A methionine sat on a helix of large ribosomal subunit protein uL11, near a stretch rich in proline. That largely nonpolar patch, edged with polar and charged side chains, was the site for an 84-residue minibinder. Every structure and binding outcome here came from computation, not measurement.

The target read: MAKKVTGQVKLQIAAGKATPAPPVGPALGQAQINIMEFCKQFNAKTASKDLEGFTIPVVITVYNDRSFTFVTKTPPASDLLRKAAGVAKGSGVPNKDKVGKVTEKQVVEIAKQKMPDLNAASVEAAINSIKGTARSMGIDIVP

The starting binder, our first incumbent, read: SRLAEIVKAMIEIVESDESLRRMLEEIIEMFPFPDESDRLMEELVSEIQSILRKELGEDVTLDEVYAAFGYVYEYFEKALKARQ

Modelled complex:
């Protein structure tokens, strides 16, 4: 018999750091899937040094036999910009003081990295989206 | 709510039983969770369910215990880290 999808769980989890603690455990327990098995698989998949320090969006598909699959997505643009600028978080007062700087080259690289998750029609559209995010965070874009 | 009642009861059970407390602390310290953690968690949850069925009623399901487990895990994880 083919498995039938019974639900989805969407979470953001620190790379390599899934535990049964909220929000992971309660969300998965209510979906009736094996919490420890998910944590093990997610942590193994996101153990890469390239992902270290990022929060990873994950979409978990739940099936009627209590099995699951999941896919991970690229980190949020805000997290990518913070890492490029060397900043732990954005400005507390936008447009008054800038908290960090990224180059236009870094913006292009982030846009290309995000392209698989964006429905942008072009690299230029993705770049503009990333620039908008940087400005709202108080991050300067420099040549 | 019933979930909150189960969480509270589970915390009291684990706090009062040294064996169960050590099992949970071992799971927490196994991060990022080798295969052995699945078996240990199943043993812990089964024992807690047995106790809960005696204290709260035979209708306590394994699914309810698993749903509550995340909150109990967080409670003891914080307590364990505070001692370090």
């Amino acid at each position: 018999m083919a498995k039938k999808v019974t639900g989805q769980v969407k979470l953001q989890i620190a790379a390599g750091k899934a535990t049964p603690a909220p929000p992971v455990g309660p969300a998965l327990g209510q979906a009736q899937i094996n919490i420890m098995e998910f944590c093990k698989q997610f942590n193994a998949k996101t153990a890469s040094k390239d992902l270290e320090g990022f929060t990873i969006p994950v979409v978990i598909t739940v099936y009627n036999d209590r099995s699951f699959t999941f896919v991970t997505k690229t980190p949020p643009a805000s997290d990518l910009l913070r890492k490029a600028a060397g900043v732990a978080k954005g400005s507390g007062v936008p447009n008054k003081d800038k908290v960090g700087k990224v180059t236009e080259k870094q913006v292009v690289e982030i846009a290309k990295q995000k392209m698989p998750d964006l429905n942008a029609a072009s690299v230029e559209a993705a770049i503009n989206s990333i620039k908008g995010t940087a400005r709202s965070m108080g991050i300067d874009i420099v040549p | 709510s019933r979930l909150a009642e189960i969480v509270k009861a589970m915390i009291e059970i684990v706090e009062s039983d040294e064996s169960l407390r050590r099992m949970l602390e071992e799971i927490i310290e196994m991060f990022p969770f080798p295969d052995e953690s699945d078996r240990l968690m199943e043993e812990l949850v089964s024992e807690i369910q047995s106790i809960l069925r005696k204290e709260l009623g035979e209708d306590v399901t394994l699914d309810e215990v698993y749903a509550a487990f995340g909150y109990v895990y967080e409670y003891f994880e914080k307590a364990l880290k505070a001692r370090q």

We begin with P32S, M41F and Y73M, which together worsened predicted binding greatly. The binder's P32 had rested on target N43, its M41 on that methionine, M36, and its Y73 across target T19, P20 and A21. The mutant could not be placed reliably, and no single substitution could be blamed.

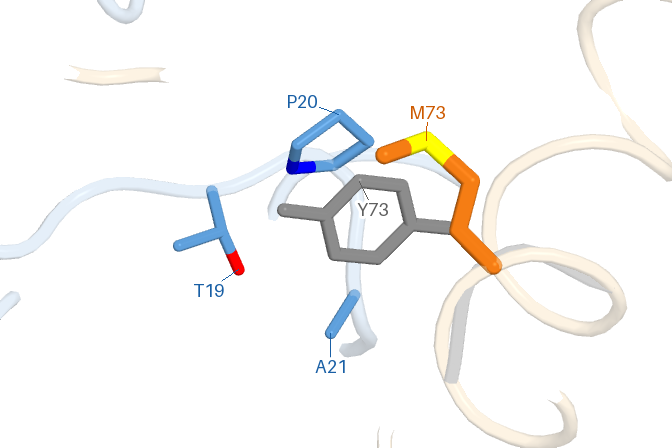
Y73M overlaid on the incumbent's pose, with the old side chain gray, the new one orange, and target T19, P20 and A21 blue. Here and below, any dashes link polar atoms that lie close in one sampled model; the description keeps to bonds found in a majority of the models.

The mutant with P32H, D35S, D38K and G70S was classified as strongly affinity-reducing in prediction. Its position was uncertain, but D35S removed the charge that paired with target K40, and serine may have crowded the target's prolines where glycine had just brushed them.

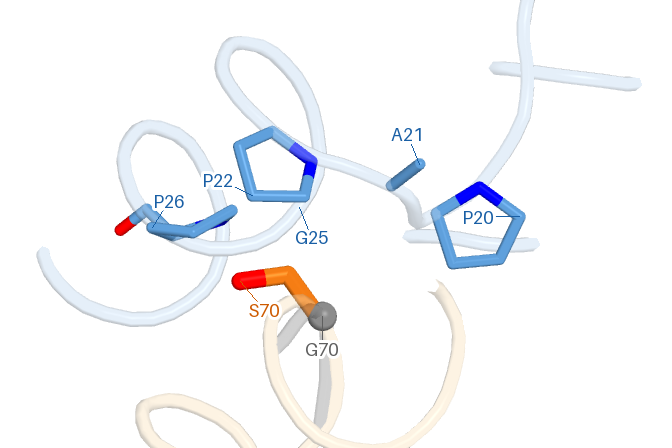
G70S overlaid near target P20, A21, P22, G25 and P26.

Adding F69Y alone was expected to make binding much weaker. The phenylalanine had lain against target P20. No dependable complex emerged, so we can only infer that the added hydroxyl lacked room or a polar partner.

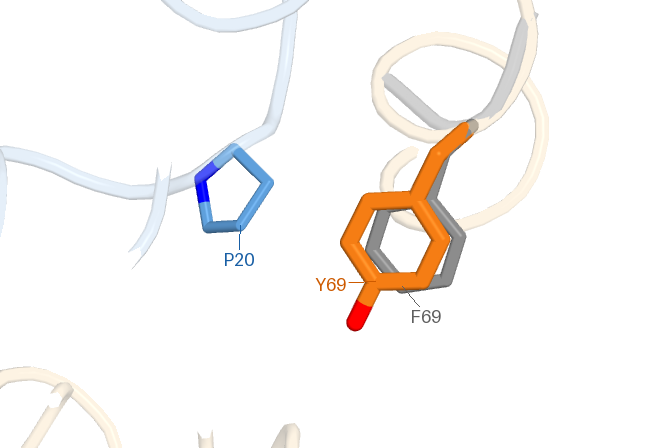
F69Y overlaid beside target P20.

F31V seemed to hurt modelled binding. This binder loop residue had leaned on target K17 and T19. Short, branched valine perhaps reached poorly or bent the loop, though the mutant's placement was doubtful.

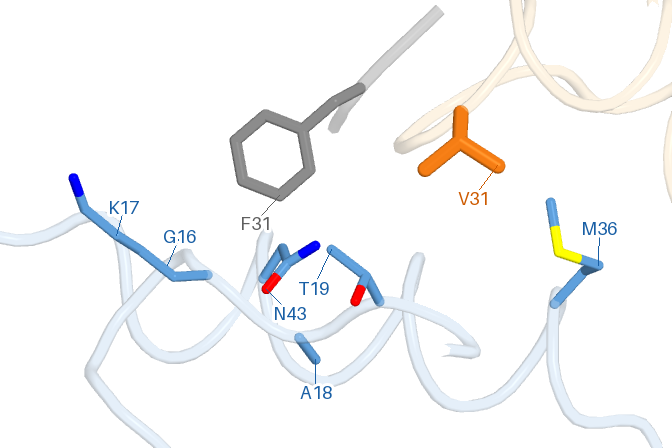
F31V with target K17, A18 and T19.

With E42L, D63I, Y71T and E74D, computed binding worsened. Binder Y71 had covered target P22 and P26, while binder D63 met target Q32 and binder E74 met target A21 and P22. Aromatic rings stack well on proline, so losing one was a plausible cost, but no trustworthy structure confirmed it.

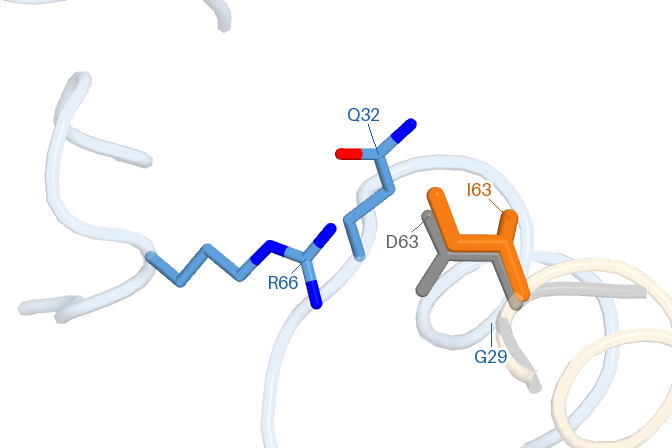
D63I overlaid near target G29, Q32 and R66.

F31Q was classified as roughly neutral for predicted affinity, and was not kept. Glutamine only grazed target T19, where phenylalanine had engaged both it and K17. The ring therefore looked dispensable, and valine's trouble may have been its shape.

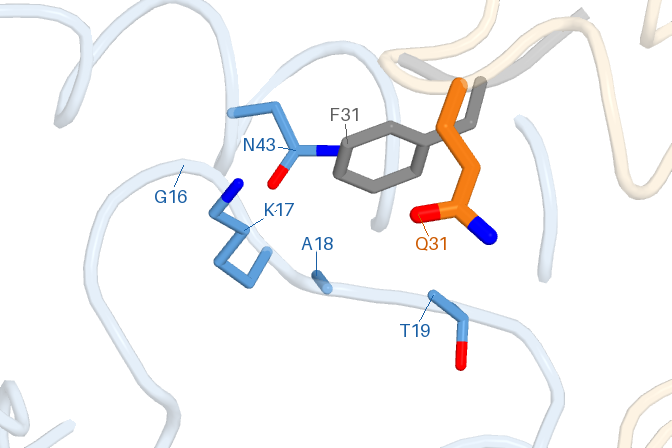
F31Q with target K17, A18 and T19.

Adding F33M, M41I and E77V was expected to weaken binding. Binder F33 had nestled among target T19, P20, M36 and C39, and binder M41 also touched target M36. The replacements stayed nonpolar, suggesting that shape mattered, although the mutant's docking was unresolved.

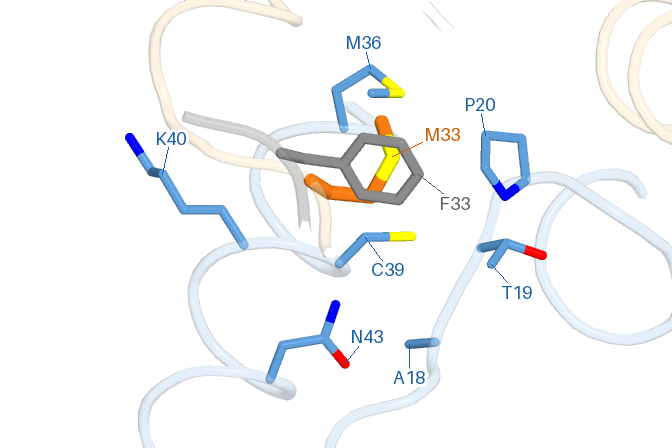
F33M overlaid among target T19, P20, M36 and C39.

M41F by itself seemed to help predicted binding, and this mutant became the incumbent. The ring still met target M36, probably offering a broader face to its sulfur-bearing side chain. Binder I27 now reached that methionine too, binder F31 shifted from target K17 to A18 and P20, and binder F33 left target T19 and P20. The first mutant's loss thus pointed toward P32S, Y73M or the combination.

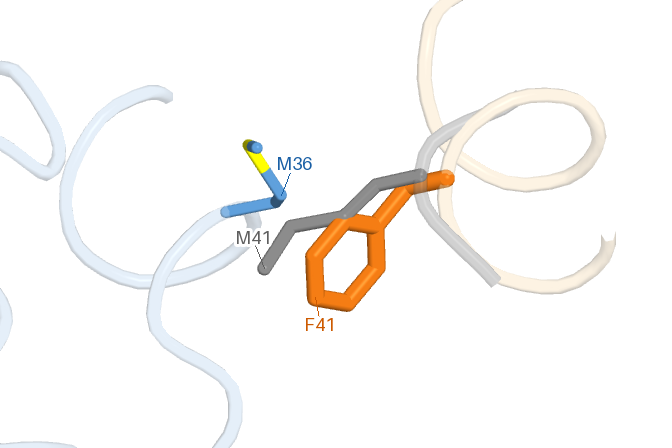
M41F beside target M36.

Next came D35E, F41I, Y73P and E77F, and modelled binding worsened sharply. The rings facing target M36 and T19 through A21 were gone, and proline probably distorted the binder's fourth helix. No convincing bound arrangement remained.

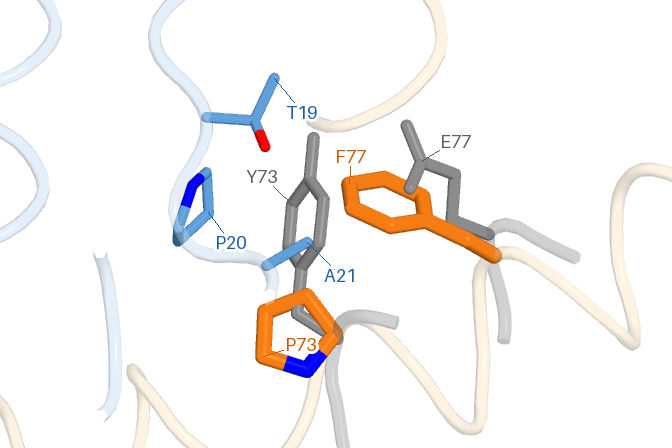
Y73P and E77F with target T19, P20 and A21.

For F33E, Y71L and Y73L, the computed verdict was strongly affinity-reducing. Binder F33, by then against target N43 and A47, became charged, and both tyrosines on the target's prolines became leucines. Without a reliable structure, either kind of change could have been responsible.

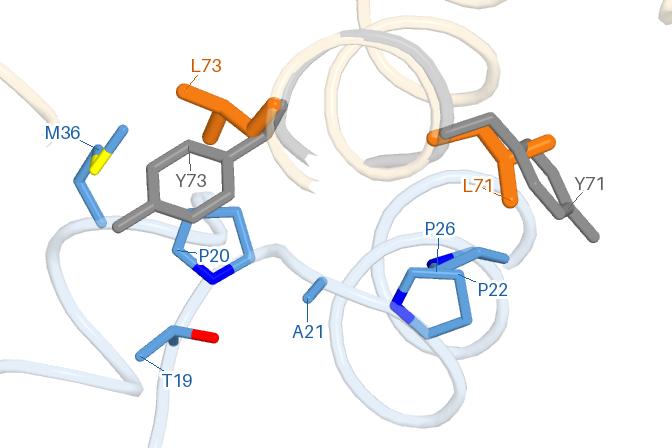
Y73L and Y71L overlaid near target T19 through P22 and P26.

Adding F41V, Y71W and Y73I was predicted to make binding far weaker. The binder lost its rings against target M36 and P20, while the ring against target P22 and P26 grew. This may have left gaps in some places and crowding in another, but the geometry was uncertain.

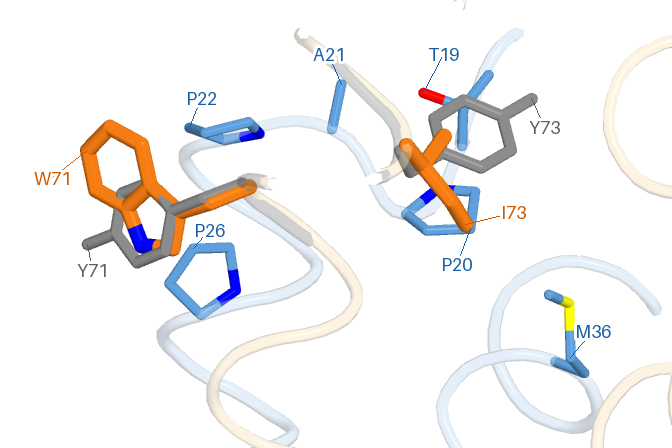
Y73I and Y71W overlaid near target P20, P22, P26 and M36.

P34S, D38E and Y66Q appeared to help computed binding, and all were carried forward. Binder Y66 had only skimmed target G29 and I35, whereas glutamine hydrogen-bonded to the backbone of target I33 and I35. The longer binder E38 kept a salt bridge to target K40 and now touched target E37, despite their shared charge. Binder S34 made less contact with that lysine than proline had, and the neighbouring loop regained target K17, T19 and N43 while giving up other contacts. The backbone bonds were an attractive explanation, but were never isolated.

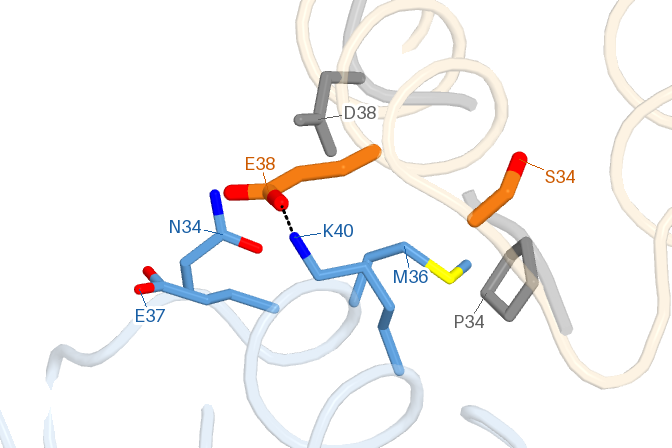
D38E and P34S with target N34, M36, E37 and K40.

With E5R, E42N, L62I and D63Y, predicted binding improved, giving a new incumbent. Binder D63 had made a hydrogen bond to target Q32 and a salt bridge to target R66; tyrosine instead lay against both. Binder N42 preserved the hydrogen bond to target N34 without a charge, while binder R5 and I62 had no lasting target contact. Binder Q66 lost its bond to target I33. Broader packing may have outweighed the polar losses, though the credit belonged to the set.

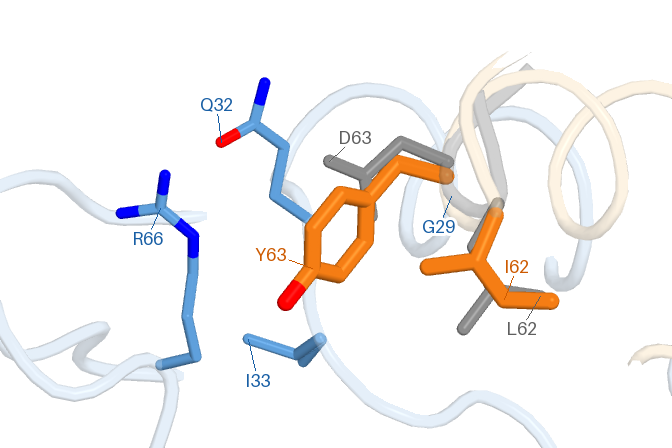
D63Y and L62I with target G29, Q32, I33 and R66.

The mutant with D35W, E38V, Q66N and F69L was classified as affinity-reducing in prediction. Both salt bridges to target K40 vanished. The shorter binder N66 touched target I35 without bonding to its backbone, and binder L69 fell away from target P20. Binder F41 moved onto that proline and off target N34 and I35, apparently without making up the difference.

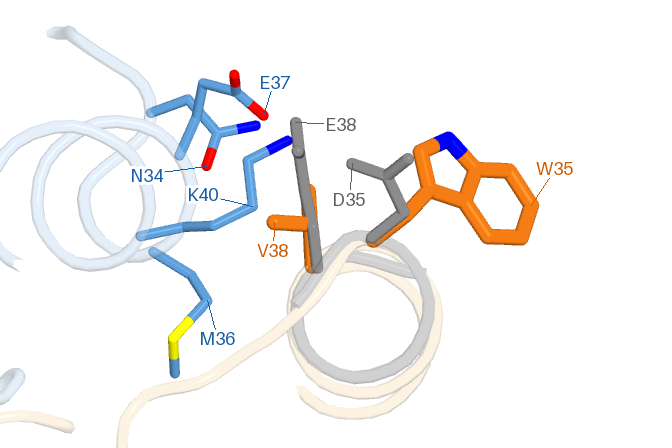
E38V and D35W with target M36, E37 and K40.

Adding P32I, F33M, Y71Q and Y73Q was expected to weaken binding severely. Binder P32 had held target N43 through packing and a backbone hydrogen bond, and binder F33 had spanned target T19, P20, M36, C39 and K40. The mutant found no credible placement, perhaps because flexible chains replaced these rings and the proline-facing tyrosines at once.

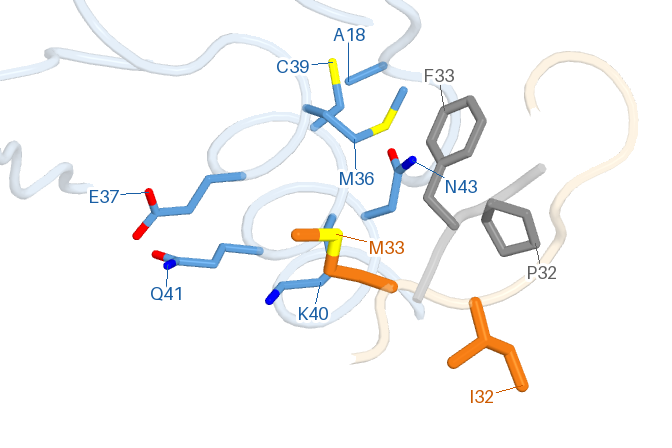
F33M and P32I overlaid near target M36, C39, K40 and N43.

F31L, D35E, F41Y and N42Q seemed to hurt modelled binding badly. Each looked conservative, yet binder E35 lost the salt bridge to target K40, and binder Q42 the hydrogen bond to target N34. Binder Y41 retained only target M36, and binder L31 only target T19. Binder E38 picked up target N34, but the backbone bonds involving target N43 and I35 disappeared. Exact length and shape appeared to matter.

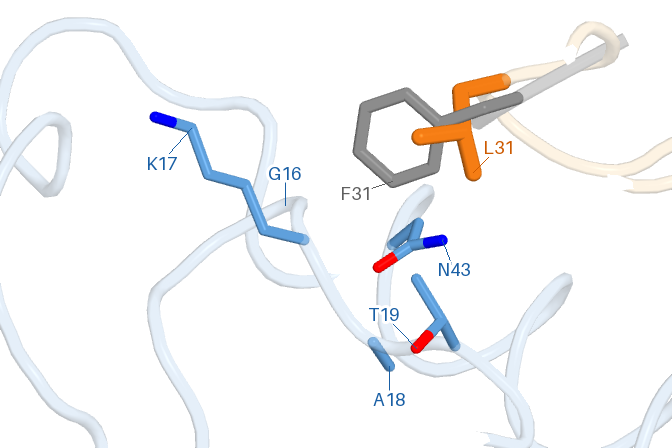
F31L with target K17, A18 and T19.

With F41L, Y63G and Q66Y, computed binding worsened greatly. Leucine kept target M36 but lost N34 and I35, and glycine gave up the packing against target Q32 and R66. Binder Y66 touched target I33 through I35 and hydrogen-bonded to N34, but lacked glutamine's backbone bond. Its new contacts apparently could not repay those losses.

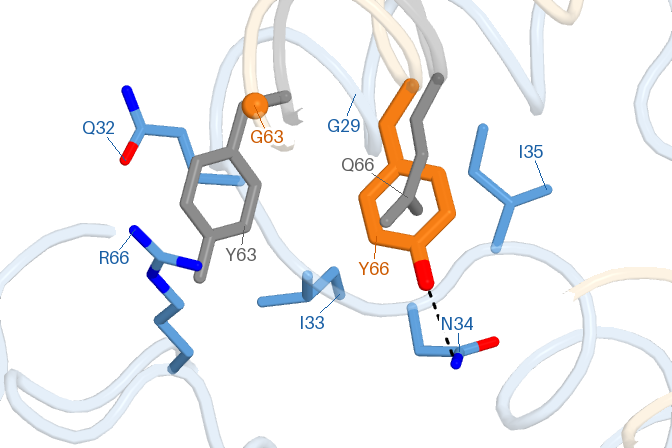
Q66Y and Y63G with target Q32, I33, N34, I35 and R66.

The best design overall therefore carried E5R, P34S, D38E, M41F, E42N, L62I, D63Y and Y66Q. It was predicted to bind far better than the start, with a confidently modelled interface.

Its sequence read: SRLARIVKAMIEIVESDESLRRMLEEIIEMFPFSDESERLFNELVSEIQSILRKELGEDVTIYEVQAAFGYVYEYFEKALKARQ

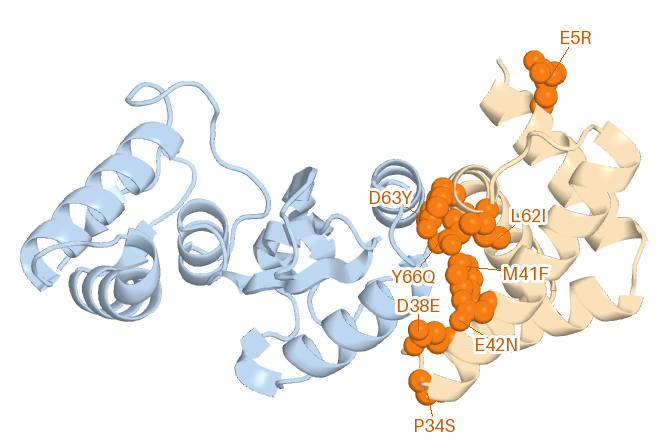
The final complex, with the target pale blue, the binder pale orange, and side chains differing from the start as orange spheres.

So what did this target want? The predictions favored aromatic rings over its methionine and prolines: binder F33 and F41 around target M36, and binder F69, Y71 and Y73 along the proline-rich stretch. Single substitutions supported phenylalanine at binder positions 41 and 69, and showed that position 31 accepted glutamine better than valine. The other preferences rested on grouped changes.

Around that core, the predictions favored binder D35 and E38 as acids for target K40, binder P32 against target N43, binder N42 and Q66 as amides for target N34 and the I35 backbone, and binder Y63 across target Q32 and R66. They argued against trading the central rings for aliphatic or polar chains, adding a hydroxyl at binder position 69, or assuming that a polar side chain one carbon longer or shorter would keep its partner.